# Designing a nanobody against a thioredoxin-like fold protein

The target is a thioredoxin-like fold domain-containing protein, or one domain of it: MKKIEVLGTGCKKCTVTAEQITTIAKELGTDVEVTKVTDPQIIMQYQVMSTPAVAVNGKLAHSGGIPDRKKIEAILKA

The starting nanobody, numbered sequentially along its chain, is: QVQLQESGGGLVQAGGSLRLSCAASGRGFTILFMGWYRQAPGKERELVATITDDGRIIYADSVRGRFTIARDNAKNTVYLQMNSLNPEDTAVYYCNAFIHDLDDGDDEAYWGQGTQVTVSS

Backbone model:
Amino acid sequence: MKKIEVLGTGCKKCTVTAEQITTIAKELGTDVEVTKVTDPQIIMQYQVMSTPAVAVNGKLAHSGGIPDRKKIEAILKA
Amino acid sequence: QVQLQESGGGLVQAGGSLRLSCAASGRGFTILFMGWYRQAPGKERELVATITDDGRIIYADSVRGRFTIARDNAKNTVYLQMNSLNPEDTAVYYCNAFIHDLDDGDDEAYWGQGTQVTVSS
């Protein structure tokens, strides 16, 4: 089971990102736990340059906007 | 767009003090977090002290009790009072701000250019 964190405060794009990751993981049969992280001090520990950002198992995998499907598939394969 | 301006660095003898300032300028944003990181030659950038908009403060263990962070929200300025400096504090000190952009709702990190702090024995 991959632990996916979607990073961002008050972020509509962050909600979209979390929904898209959940949907695509279901399509691919990947077992994931998706959590939104909104505390700016936690987000900055990942050294995020902009949100939405995505971390996989505690490591930053994406930063800067809603990831497209190709990026989400890459995140899920990591 | 946000710009960060650091000041207050320099050369100081061991046991001395310096006060760093960092002012954020621009419009259309809210500052969620401001802080100071540092990078000594050959080392990774490390956290020194941070303060959130609601007043939560974190210090690195190496500076706890010697450094004090404070924030002036009206001026969007953060200060780092550095006391009892030792040569191991020698580094480039970077101001950092994590902001919420009011136009697009995204959060963005900004970094200053860095200010050199040198502590001689």

All structures and binding outcomes here are predictions, with no experimental affinity data behind them.

## G105->D

What happens when G105->D adds an acidic side chain to the binder's CDR3? The modelled interface improves. The starting design has no reliable pose, whereas the variant docks with D105 against the target's C11. Glycine is very flexible, so aspartate may help by steadying the loop as well as by adding a contact. This variant becomes the current lead.

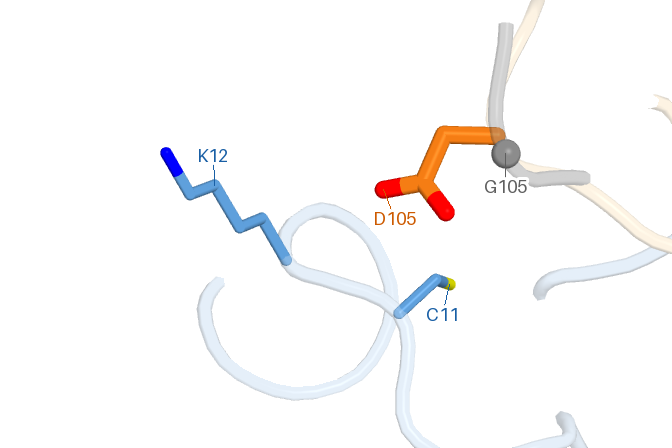
G105->D near target C11 and K12, with the old side chain in gray, the new one in orange and target residues in blue. Each close-up shows one of several predicted models, with close polar atoms joined by dashes; the text goes by what most predictions agree on, which may be fewer bonds.

## L32->E + I57->M

How does the binder take L32->E in CDR1 with I57->M in CDR2? The modelled interface deteriorates, and both swaps are dropped. In the current lead, L32 rests on the target's P40, while I57 only grazes Q41. The variant cannot be placed with confidence. A charge against a nonpolar proline ring is a plausible cause, though either swap could be responsible.

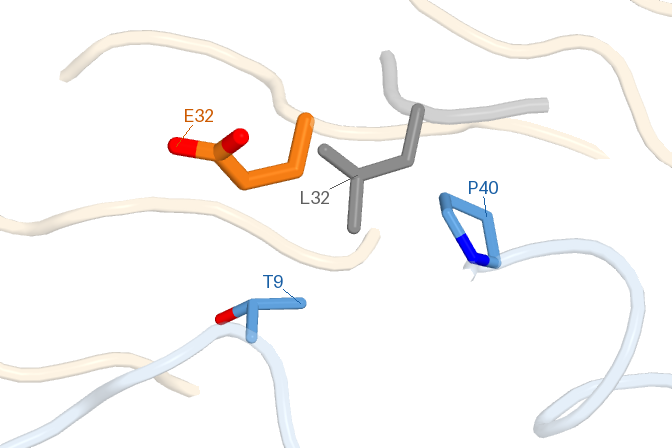
L32->E beside target T9 and P40.

## F98->M

What does F98->M do in CDR3? It makes the modelled interface deteriorate, so F98 stays. The binder's phenylalanine covers P40, I43 and M44, a hydrophobic patch on a target helix, and with methionine the pose becomes uncertain. Methionine is also nonpolar, which suggests that the ring's flat, rigid shape matters too.

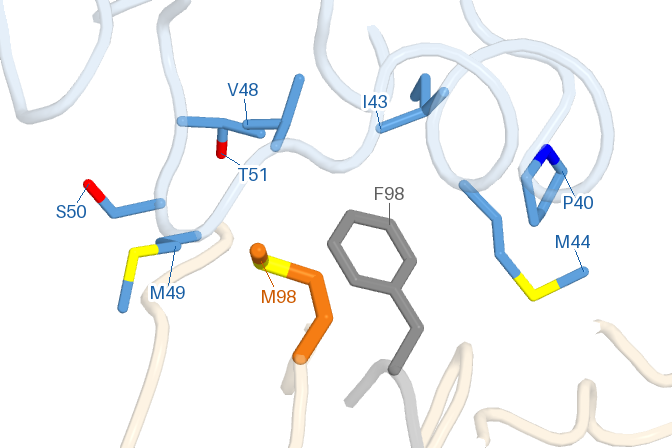
F98->M with target P40, I43, M44 and the V48 to T51 stretch.

## F98->S + D107->N

Where does the CDR3 pair F98->S + D107->N take the design? The modelled interface deteriorates sharply, no dependable pose remains, and the current lead stands.

Serine is too small and polar to replace F98 on the helical patch. The binder's D107 ties two target loops together, hydrogen bonding to the side chains and backbones of T9 and T51. Asparagine has a similar shape, but loses the charge and turns an acceptor oxygen into a donor group, which could upset that network. The two effects cannot be separated here.

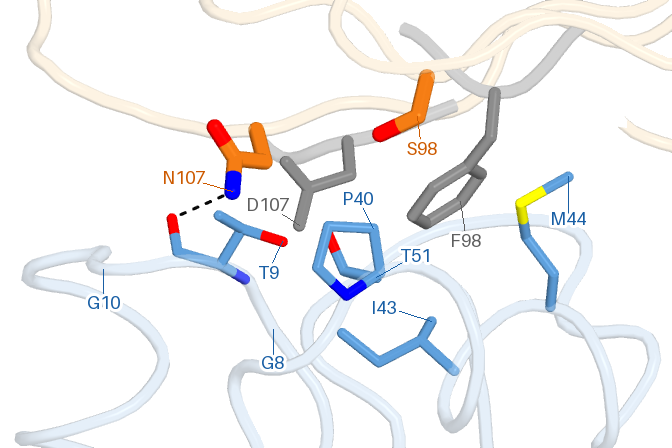
F98->S + D107->N among target T9, P40, I43, M44 and T51.

## F98->I + D107->R

And what of F98->I + D107->R at the same positions? Again the modelled interface deteriorates greatly, and neither swap is kept. The docking is too uncertain to assign new contacts. Isoleucine is hydrophobic but lacks the ring that spans the target's P40, I43 and M44. Arginine puts a long, positive donor where a short acceptor meets the target's T9 and T51. Either mismatch could contribute.

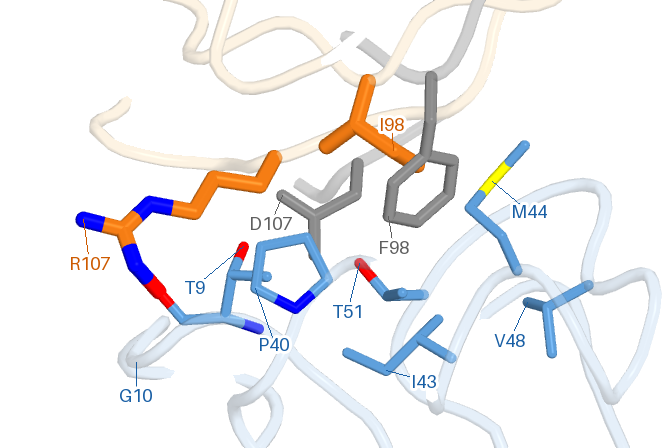
F98->I + D107->R among target T9, P40, I43, M44 and T51.

## E108->D

What comes of shortening a CDR3 side chain by one carbon with E108->D? The modelled interface deteriorates, so the swap is discarded. The binder's E108 only brushes the target's M49 and S50, yet the aspartate variant has no trustworthy pose. Such light contacts do not explain the loss.

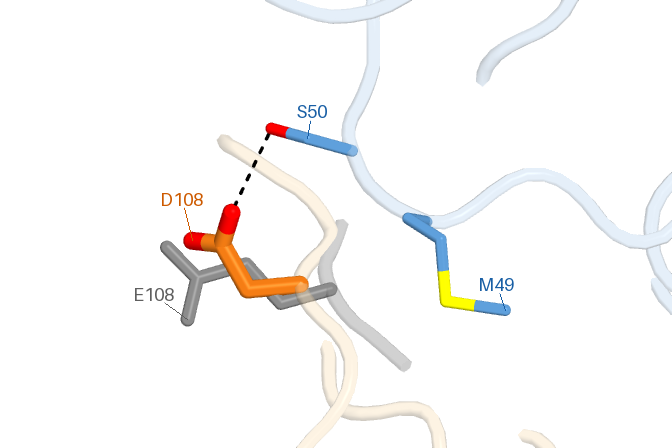
E108->D next to target M49 and S50.

## F33->Y + D106->S

How does F33->Y in CDR1 combine with D106->S in CDR3? The modelled interface improves, and the current lead takes on both swaps. The binder's F33 lies against the target's Q41 and M44, and Y33 retains only the M44 contact. D106 forms a salt bridge with the target's K13, which S106 exchanges for a faint touch on T51.

These contacts do not account for the gain, and neither swap can claim it alone. They do suggest that this particular salt bridge is dispensable.

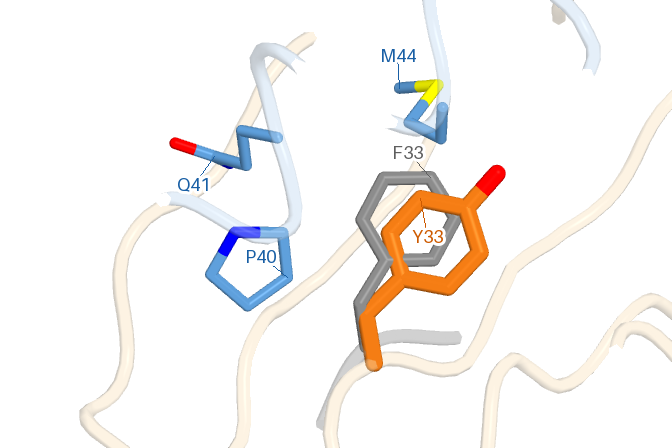
F33->Y beside target P40, Q41 and M44.

## T50->I + F98->W

What follows from T50->I in CDR2 together with F98->W in CDR3? A large deterioration of the modelled interface follows, and the current lead is retained. There, the binder's T50 hardly reaches the target's Q41, while F98 sits on P40 and I43. The variant finds no convincing pose. Tryptophan may be too bulky for the space that phenylalanine fills, although the loss of the binder's T50 hydroxyl could also matter.

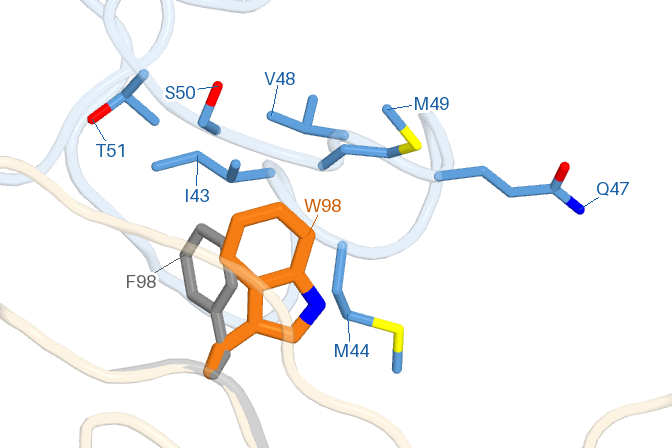
F98->W near target I43, M44, V48 and M49, with the variant laid onto the earlier design's pose.

## R56->I + E108->T

How does the design fare with R56->I in CDR2 and E108->T in CDR3? Its modelled interface deteriorates, and the pair is left behind. The binder's R56 makes a salt bridge with the target's D39 and hydrogen bonds with Q41, whereas isoleucine merely skims Q41. T108 touches the target's M49 and S50 as lightly as glutamate does.

Losing the arginine's polar bonds is the likelier cause. A new salt bridge between binder D104 and target K13 is not enough to compensate.

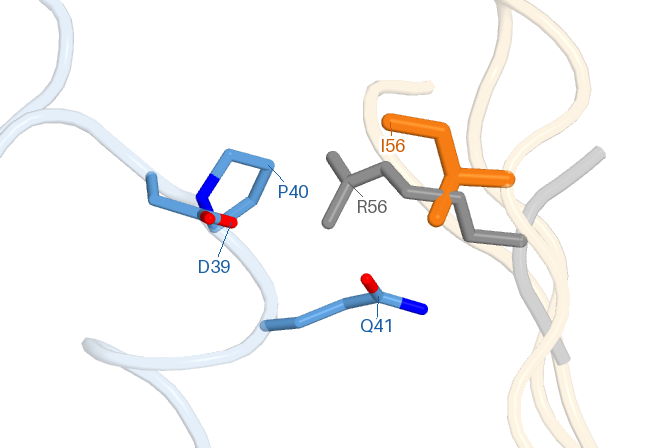
R56->I facing target D39, P40 and Q41.

## E108->V + A109->L

What is the effect of the adjacent CDR3 swaps E108->V + A109->L? The modelled interface improves, and both enter the current lead. V108 remains on the fringe of the target's M49 and S50. Like alanine, L109 lies against the target's M49 and hydrogen bonds to it backbone to backbone, but it also reaches M44.

Fuller hydrophobic packing between those methionines is a reasonable explanation, though leucine is not tested alone. Elsewhere, binder D104 gains a salt bridge with target K13, and binder R56 loses its backbone hydrogen bond to Q41.

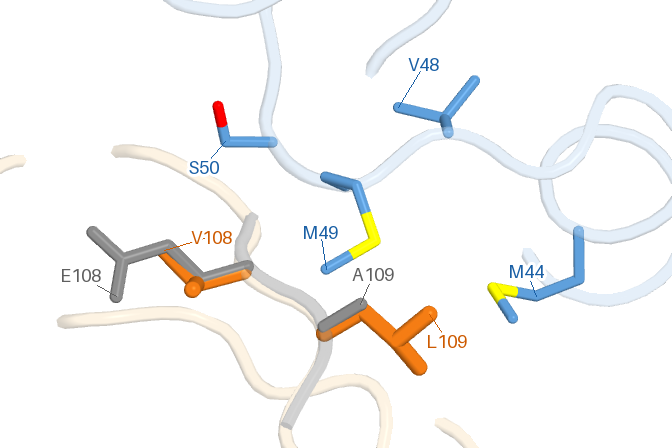
E108->V + A109->L against target M44, V48, M49 and S50.

## D104->S + L109->F

What do D104->S + L109->F bring to CDR3? They bring a steep deterioration of the modelled interface and are not adopted. S104 keeps the backbone hydrogen bond to the target's K13 but cannot form the salt bridge. F109 preserves leucine's contacts and adds the target's V48, while the binder's F98 loses touch with M44. Binder S106 gains a hydrogen bond to the backbone of target T51.

The lost charge pair or crowding by the new ring could be at fault. Either way, added contacts need not mean a better fit.

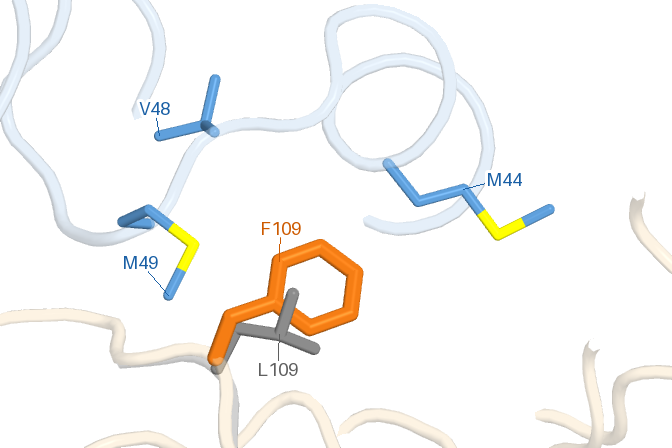
L109->F against target M44, V48 and M49.

## L32->I

What difference does moving a methyl branch make, as L32->I does in CDR1? The modelled interface improves, making this the current lead. Both side chains nestle against the target's T9 and P40. The target's M44, however, changes partners, gaining the binder's T50 and losing F98 and L109. Isoleucine's branch near the backbone may seat the binder a little differently, but the contacts give no clear reason for the gain.

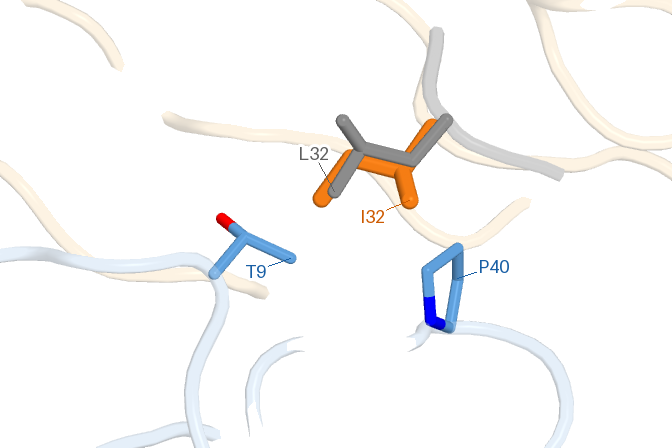
L32->I beside target T9 and P40.

## L109->F

How does L109->F behave on its own? The modelled interface deteriorates markedly, so L109 remains. Both residues pack against the target's M49 and make the same backbone hydrogen bond, so the contacts reveal no cause. Still, phenylalanine carries a large penalty even with the binder's D104 intact, and may explain much of the earlier loss with D104->S. The site seems to suit leucine's smaller, more adaptable shape.

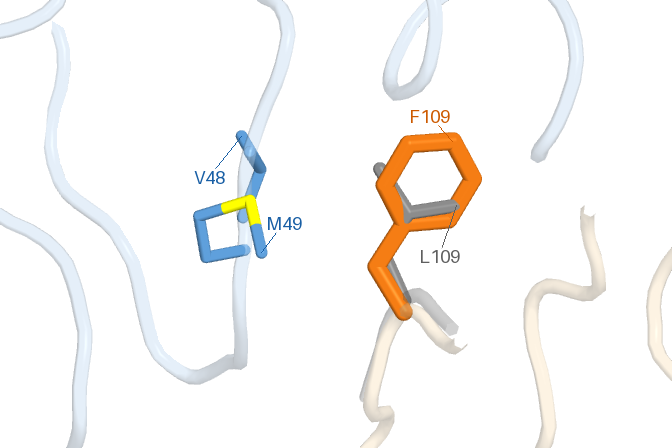
L109->F next to target V48 and M49.

## L102->H

What does the more polar side chain of L102->H do in CDR3? The modelled interface is essentially unchanged, and the current lead keeps its leucine. Neither residue makes lasting contact with the target, which probably explains the tolerance.

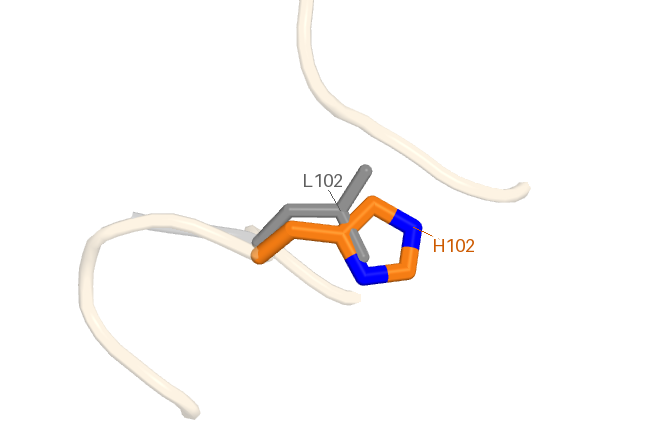
L102->H, with no target residue close enough to be drawn.

## T30->S

And what results from removing a methyl group in CDR1 with T30->S? The modelled interface holds about level, and the swap is not carried forward. Neither threonine nor serine engages the target consistently from this binder position, so there appears to be little to gain or lose.

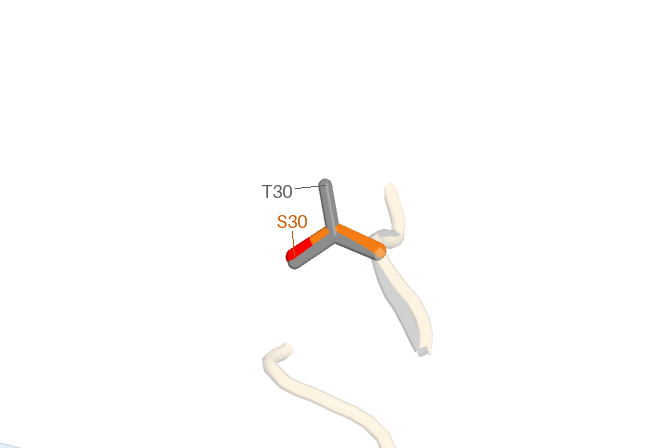
T30->S, with no target residue near enough to show.

## T52->L + L102->H

What happens when T52->L in CDR2 accompanies L102->H? The modelled interface improves, and both swaps join the current lead. The binder's T52 meets only the target's Q41, while the longer, nonpolar leucine also covers P40. Binder R56 stops packing against Q41, and H102 still has no steady partner on the target.

Because L102->H alone makes no real difference to the same design, the gain most likely comes from L52 and its reach onto the proline.

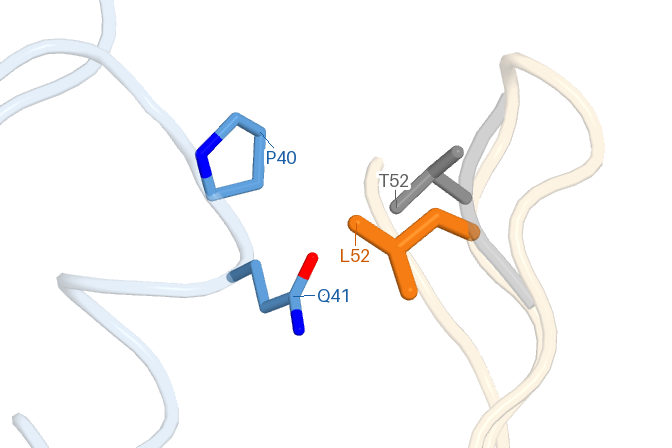
T52->L against target P40 and Q41.

## I58->T + D104->L

How does I58->T in CDR2 work out alongside D104->L in CDR3? The modelled interface deteriorates, and the current lead stays as it is. The binder's I58 packs along the target's Q41, and threonine replaces that packing with a hydrogen bond. L104 retains the backbone hydrogen bond to the target's K13 but gives up the salt bridge. Binder S106 again picks up a hydrogen bond to the backbone of target T51.

The new bonds apparently fail to repay the lost packing or charge pairing, though each swap's share is unknown.

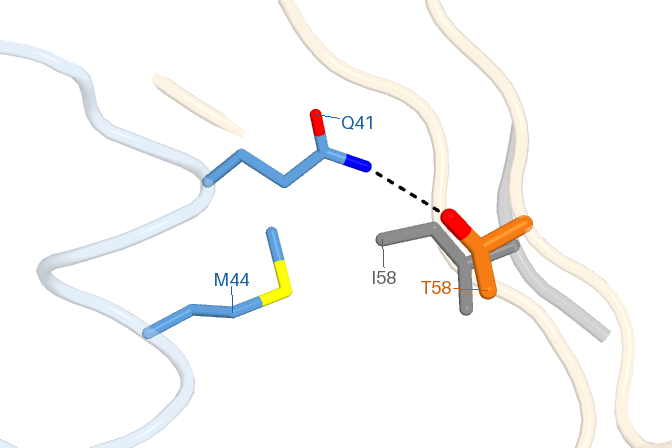
I58->T near target Q41 and M44.

## What this target wants from a binder

The best design overall carries L32->I + F33->Y + T52->L + L102->H + G105->D + D106->S + E108->V + A109->L. Its modelled interface is greatly improved over the start and is predicted with confidence.

Its sequence is: QVQLQESGGGLVQAGGSLRLSCAASGRGFTIIYMGWYRQAPGKERELVATILDDGRIIYADSVRGRFTIARDNAKNTVYLQMNSLNPEDTAVYYCNAFIHDHDDDSDVLYWGQGTQVTVSS

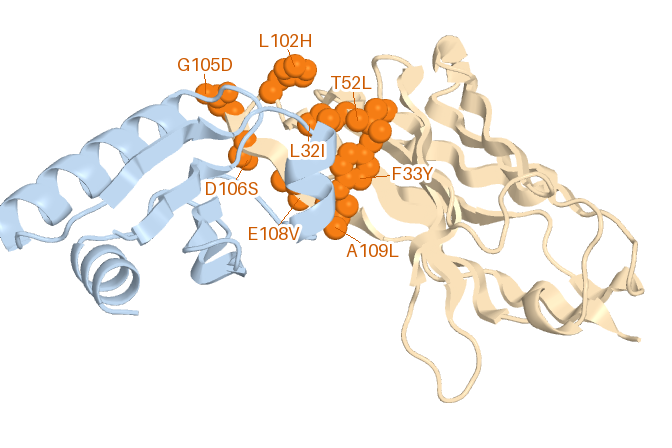
The final complex, with the target in pale blue, the binder in pale orange and the side chains that differ from the start as orange spheres.

The predictions favor well-fitted, largely nonpolar side chains around the target's P40 to M44 helix. The binder's I32 covers T9 and P40, L52 covers P40 and Q41, and I58 lies along Q41. Its Y33 and T50 meet M44, and F98 rests on I43. Beside the helix, binder L109 packs on target V48 and M49 and pairs with the M49 backbone.

They also favor matched polar groups around that patch. The binder's R56 bonds with the target's D39 and Q41, and its D104 pairs with K13. Binder D105 packs on C11 and hydrogen bonds to the K12 backbone, while D107 links the target's T9 and T51.

The clearest swaps to avoid, on these predictions, are phenylalanine at binder position 109, methionine at 98 and aspartate at 108. Every variant that replaces F98, D107, R56 or D104, or puts a charge at 32, also fares worse, although most of that evidence comes from paired swaps. Binder positions 30 and 102 sit clear of the target and tolerate the swaps tried.